Target, a TilS substrate-binding domain-containing protein from Micrococcales incertae sedis: MLDVGALADAPRALRTRALRSAATRAGSVPGALSAAHAEALDALVTRWHGQGPVHLPGPVLGSRECGRLVLRAVGAARTPSPGSDPAPHP

Starting design, a 90-residue minibinder: MSIEEMDRALERIIEALIQGRASRDQIVLGNFIAMVLDGEATERSVEEARRYLEDPEKLRIHVAVVRRWREAGGDIAEEYREWARRNLPQ

The two are predicted to dock like this:
């Protein structure tokens, strides 16, 4: 678990590298982490709106829990079913 | 200072940041190293980091990183080089 306050207060260049390092430590594949993955992970820290978990290559799941950033390696059994496709919210 | 030495210094700072124990000088230095490694450092970045660093040991690391950045094509004012020669041991 990572301290969101410390990360949010860190300057961007350092924060971005810390987030990529944390994802790699959790089992993410460094060469497969795109800019879009990094931006989504950063949003959990700097632009939190209650959004759902971020899916990273590895697979690794990044989520915000009680003011902490949590990165967890996930098994293959967590593959979403087709019936869970997002539909426009009413 | 080599790319590998910069990577190791940055990883130590990232570890401290993730654990919520990074000092102010570690955050300033780590951000500057990250900017140099990302190719985003500028003369302004150099001066801002120099101004905020108070620990002489971290200032020595800063000067070593600036020398590496300049060797890679970074452009720095002669006044900075003169300051470093006068104020920091070789």
């Amino acid at each position: 678990m990572l301290d969101v306050g410390a990360l949010a207060d860190a300057p961007r260049a350092l924060r971005t590298r810390a987030l990529r390092s944390a994802a790699t430590r959790a089992g993410s594949v460094p060469g497969a982490l795109s800019a879009a993955h990094a931006e989504a992970l950063d949003a959990l820290v700097t632009r939190w709106h209650g959004q759902g978990p971020v899916h990273l290559p590895g697979p690794v799941l990044g989520s915000r829990e009680c003011g902490r950033l949590v990165l967890r390696a996930v098994g293959a059994a967590r593959t979403p079913s087709p019936g869970s496709d997002p539909a426009p919210h009413p | 200072m080599s790319i590998e030495e910069m990577d190791r210094a940055l990883e130590r700072i990232i570890e401290a940041l993730i654990q919520g124990r990074a000092s102010r000088d570690q955050i300033v230095l780590g951000n500057f190293i990250a900017m140099v490694l990302d190719g985003e450092a500028t003369e302004r970045s150099v001066e801002e980091a120099r101004r905020y660093l108070e620990d002489p040991e971290k200032l020595r690391i800063h000067v070593a990183v600036v020398r590496r950045w300049r060797e890679a094509g970074g452009d720095i004012a002669e006044e900075y080089r003169e300051w470093a020669r006068r104020n920091l041991p070789q």

The site is mostly helical, with nonpolar residues around target Leu14 and charges at target Arg17 and Arg25. Binder helix 1 lays Ile13, Ile14, Leu17 and Ile18 across the nonpolar surface and pairs Glu11 with target Arg25. From helix 2, Ile27 rests on target Pro11 and Leu14, Asn31 hydrogen-bonds to target backbone, and Asp38 pairs with target Arg17. All structures and effects here are model predictions, plausible but unmeasured.

Round 1, E15D. Direction of predicted binding: upward. In binder helix 1, Glu15 only grazes target Arg25, whereas the shorter aspartate forms a salt bridge with it. Binder Ile18 also gains a backbone hydrogen bond to target Asp3. Both may contribute, and this variant becomes the parent sequence.

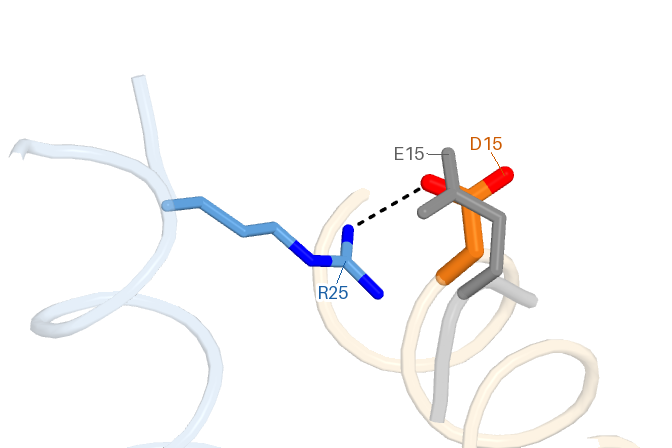
E15D beside target Arg25, with the old side chain gray, the new one orange and target residues blue. Dashes in these pictures mark polar contacts in a single prediction; the text follows the consensus of the predictions, so the two can differ.

Round 2, G20A. Predicted affinity seems far lower than that of the parent sequence. Binder Gly20 sits in a loop, brushing target Asp3 and Ala6, and with alanine the model finds no reliable binding arrangement. The loop may lack room for a methyl group, or need a backbone shape that favors glycine.

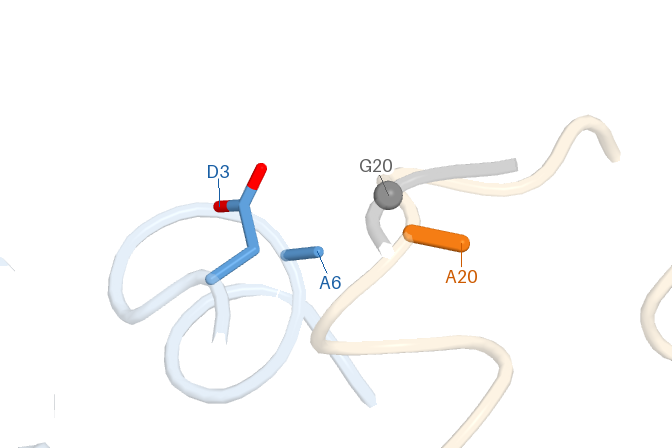
G20A, overlaid on the parent pose, with target Asp3 and Ala6.

Round 3, I18H+N31V+D38Y. Computed affinity flag: sharply down. The mutations put a polar ring against target Leu2, remove the amide that bonds to the backbone of target Leu14, and drop the charge paired with target Arg17. No dependable complex emerges, and their separate effects are unknown.

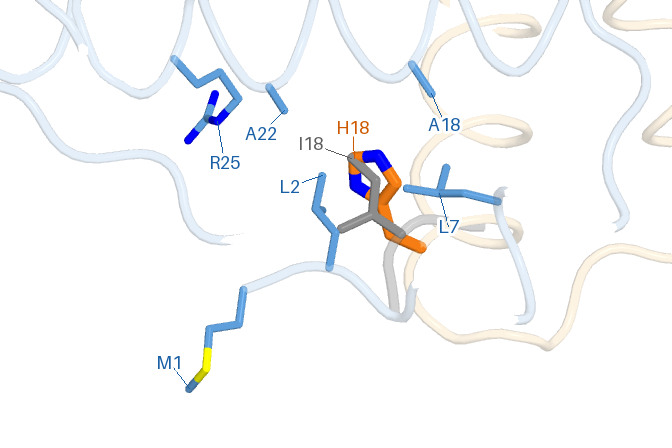
I18H with target Leu2, Leu7, Ala18, Ala22 and Arg25.

Round 4, logged I14L. Predicted affinity: worsened. Binder Ile14, in helix 1, lies against target Arg17, Ala18 and Ser21. Leucine trades Ser21 for target Leu14. Binder Ile18 picks up target Ala18, but binder Asn31 loses its hydrogen bond to the backbone of target Leu14. The different branching may seat the helices less well.

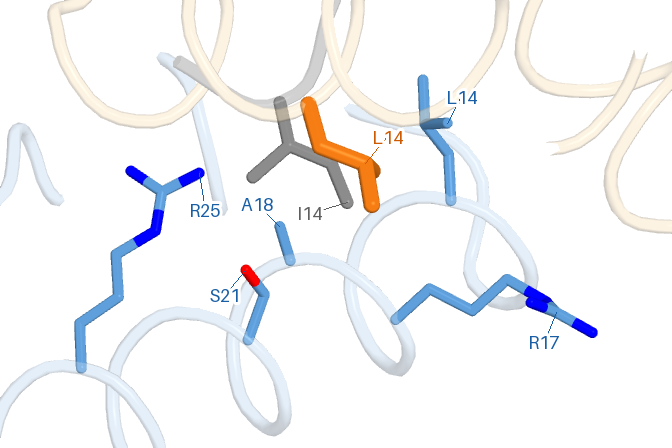
I14L with target Leu14, Arg17, Ala18 and Ser21.

Round 5, G30R. Direction of modelled binding: steeply downward. Binder Gly30, in helix 2, just reaches target Leu14. Arginine yields no trustworthy placement, probably because a long, charged side chain has no space there.

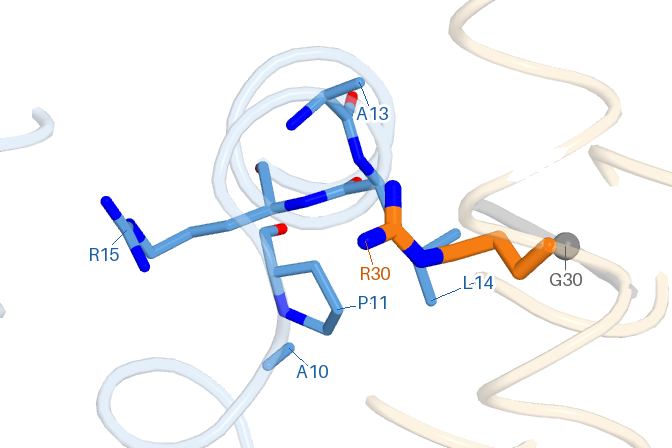
G30R, superposed on the parent pose, with target Pro11, Ala13, Leu14 and Arg15.

Round 6, G20F. The variant is expected to bind far more weakly than the parent sequence. The light touch on target Asp3 and Ala6 again gives way to an uncertain complex. Small and large replacements fare alike, suggesting that this loop needs glycine itself.

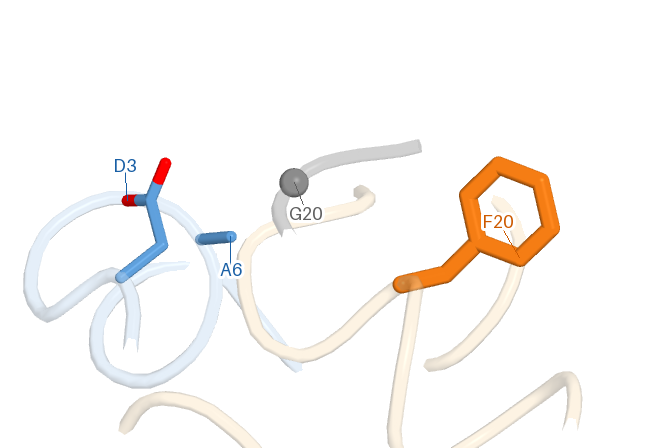
G20F, overlaid on the parent pose, with target Asp3 and Ala6.

Round 7, G30F. Predicted affinity flag: far down. A hydrophobic ring might suit target Leu14, yet the model cannot settle on a pose. Phenylalanine and arginine share bulk, so crowding is the likely cause.

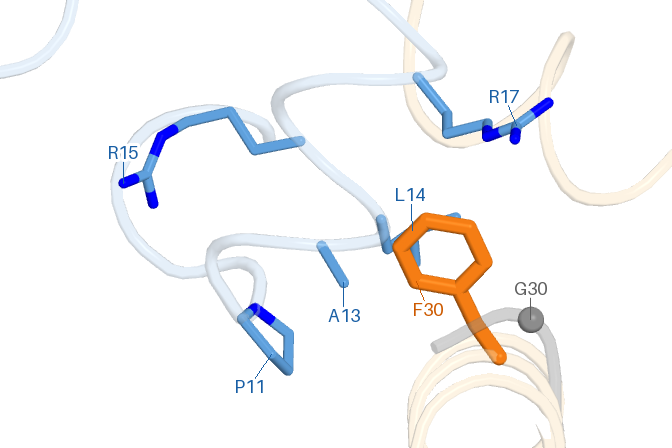
G30F, superposed on the parent pose, with target Pro11, Ala13, Leu14 and Arg17.

Round 8, logged D15F. Computed affinity: improved. The salt bridge to target Arg25 becomes a packing contact, while binder Leu37 leaves target Arg17. Arginine's flat, charged head and aliphatic stem can both accommodate an aromatic ring, which may explain the gain in this background. Phe15 enters the parent sequence.

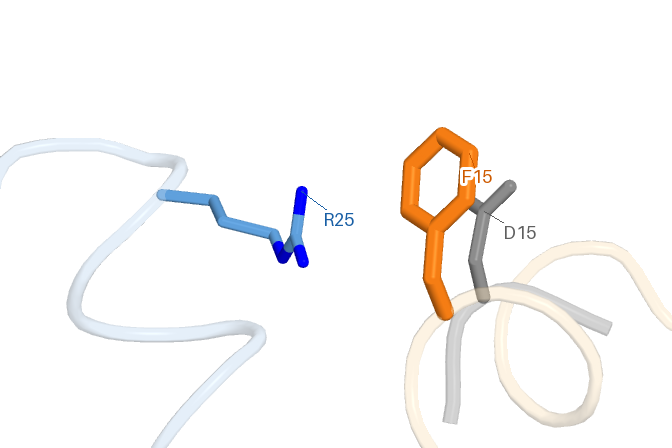
D15F next to target Arg25.

Round 9, I27K. Direction of predicted binding: strongly downward. Binder Ile27 covers target Pro11 and Leu14, but the lysine finds no lasting partner and the binder shifts. In this sequence, nothing appears to make up for the lost packing.

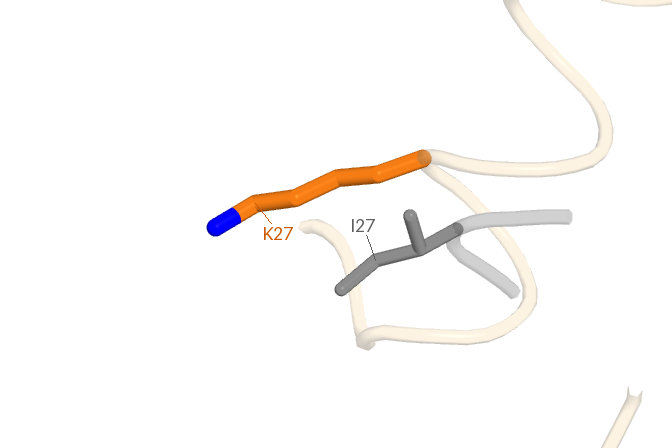
I27K, with the parent binder laid onto the new pose and no target residue near enough to draw.

Round 10, I14R+F15H+A34V. Modelled affinity appears much lower than that of the parent sequence. The mutations bring a positive charge toward target Arg17, change the ring on target Arg25 and add bulk against target Ala13. No credible pose results. Repulsion or crowding could be responsible, but no mutation is isolated.

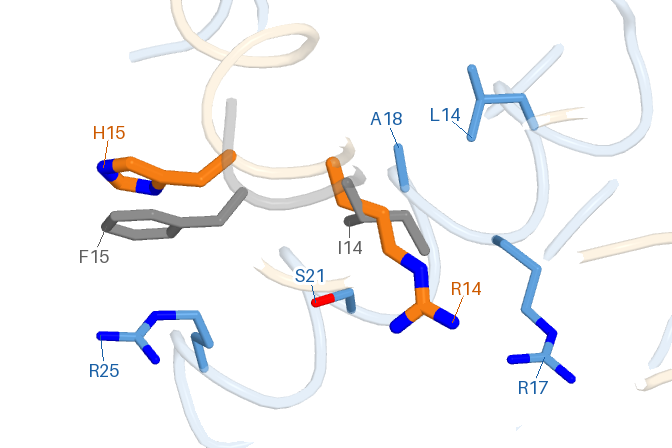
I14R and F15H with target Leu14, Arg17, Ala18 and Arg25.

Round 11, F15E+D25A+I27K. Predicted affinity flag: up. Binder Glu15 replaces ring packing with a salt bridge to target Arg25. Binder Lys27 gives up target Pro11, keeps target Leu14 and pairs with target Asp9, so both its hydrocarbon stem and its charged tip are used. Binder position 25, in helix 2, holds no stable target contact before or after.

Elsewhere, binder Leu10 meets target Arg17, Ile18 reaches target Arg25, and Asn31 bonds to the backbone of target Ala13. The contrast with round 9 suggests that lysine depends on Glu15, Ala25 or both. All three mutations pass into the parent sequence.

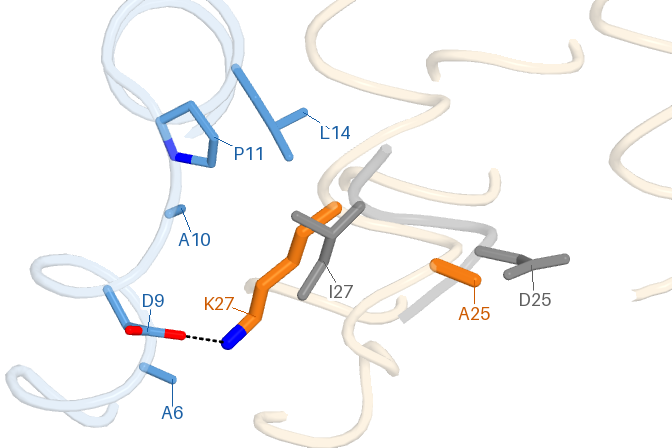
I27K and D25A with target Asp9, Pro11 and Leu14.

Round 12, logged K27I+Y52K+D75N. Expected affinity: worsened. Isoleucine regains target Pro11 but forfeits the salt bridge to target Asp9, and binder Ile18 slips off target Arg25. Binder positions 52, in helix 3, and 75, in a loop, have no persistent target contact in either form. The lost bridge is a plausible cause, though indirect effects from the other mutations remain possible.

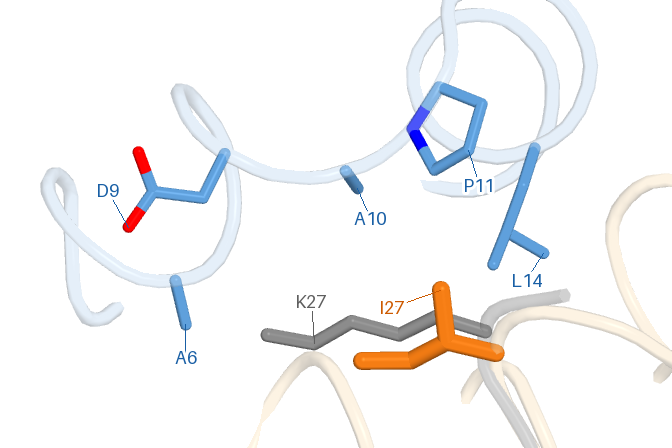
K27I with target Asp9, Pro11 and Leu14.

Round 13, E15D. Direction of predicted binding: essentially none. Both acids bridge to target Arg25, so aspartate seems to have nothing to add, unlike in round 1, where glutamate had no bridge. The parent sequence keeps Glu15.

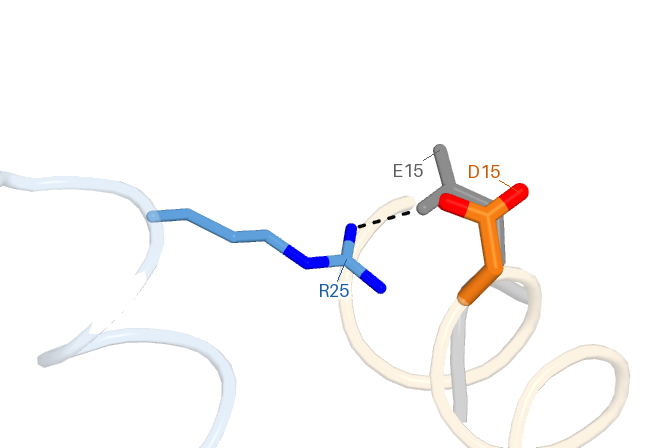
E15D beside target Arg25.

Round 14, L10K. Computed affinity looks far lower than that of the parent sequence. Binder Leu10, in helix 1, nestles against target Arg17. Lysine places a positive charge near that arginine, probably turning useful packing into repulsion.

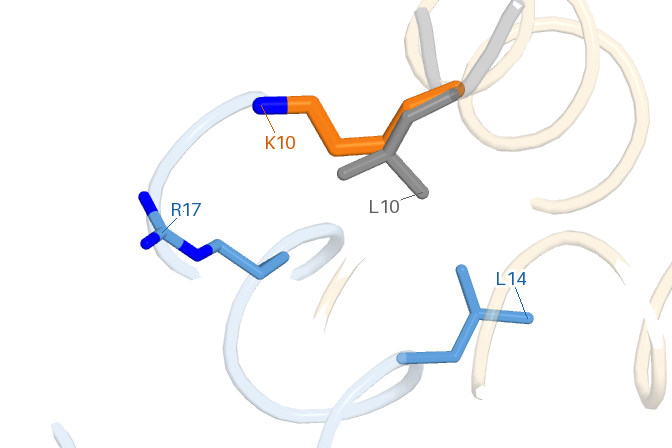
L10K with target Leu14 and Arg17.

Round 15, E15F. Modelled affinity flag: sharply down. The salt bridge goes, the ring only skims target Arg25, and binder Ile18 loses that arginine too. Phenylalanine packed there in round 8, so its value seems to depend on the rest of the binder. With Ala25 present, it recreates the Phe15 and Lys27 pairing of round 9, again with a large predicted loss.

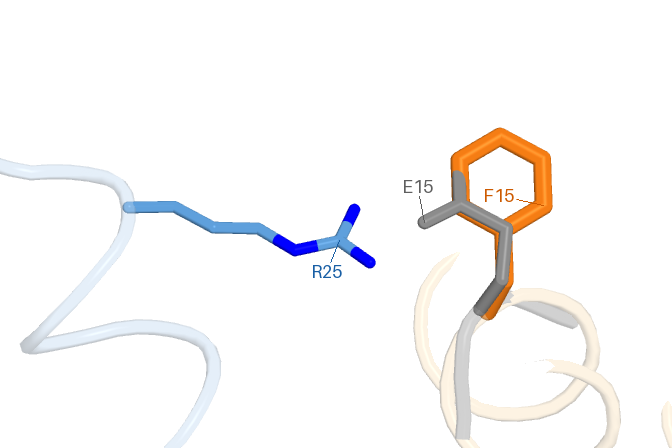
E15F next to target Arg25.

Round 16, logged I18V. Predicted affinity: worsened. Binder Ile18 spans target Leu2, Ala22 and Arg25, whereas valine, one carbon smaller, reaches only Leu2. Binder Leu17 also loses target Ala6 and Leu7. A new hydrogen bond from binder Tyr80 to target Arg17 apparently cannot offset the thinner packing.

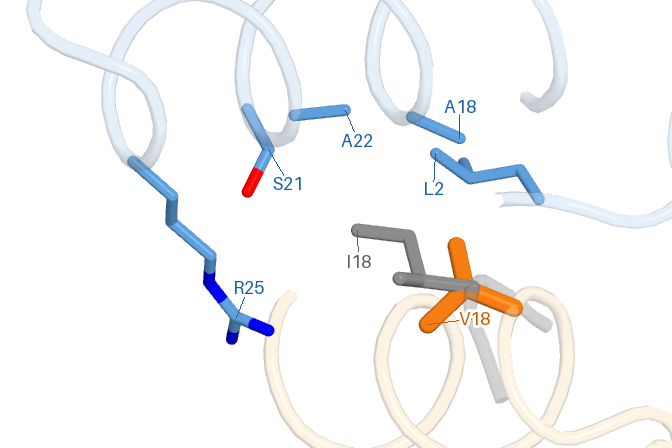
I18V with target Leu2, Ala22 and Arg25.

The best design is the round 11 variant: MSIEEMDRALERIIEALIQGRASRAQKVLGNFIAMVLDGEATERSVEEARRYLEDPEKLRIHVAVVRRWREAGGDIAEEYREWARRNLPQ

Position 15 is back to glutamate, so it differs from the start only by D25A+I27K. It is predicted to bind far better, with a confidently modelled interface.

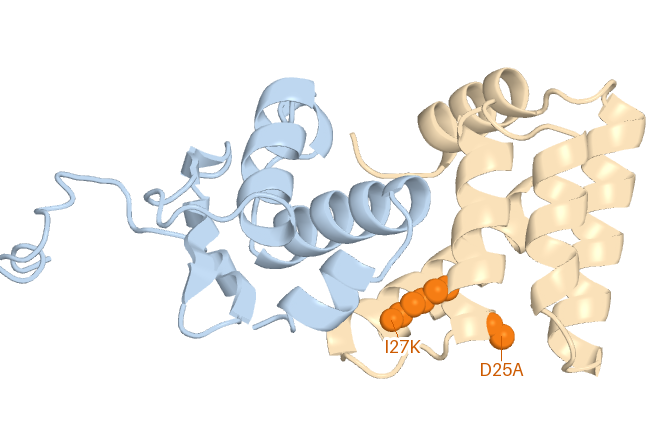
The final complex, target pale blue and binder pale orange, with side chains that differ from the start as orange spheres.

For this target, the predictions favor a nonpolar face on binder helix 1. Ile13 and Leu17 cover target Leu14, with Leu17 extending to target Ala6, Leu7 and Ala10. Leu10 and Ile14 lie against target Arg17, and Ile18 reaches target Leu2, Ala22 and Arg25. Isoleucine is preferred to leucine at binder position 14 and to valine at 18.

Around that face, the predictions favor complementary charges: Glu15 or Asp15 for target Arg25, Asp38 for target Arg17, and Lys27 for target Asp9, the lysine paying off only alongside Glu15 and Ala25 among the variants tried. Binder Asn31 supplies hydrogen bonds to the backbone of target Ala13 and Leu14, and the small Ala34 sits against target Ala13, though neither of these nor Asp38 was changed alone. The predictions disfavor replacing binder Gly20, adding bulk at Gly30, placing a positive charge near target Arg17, and combining Phe15 with Lys27.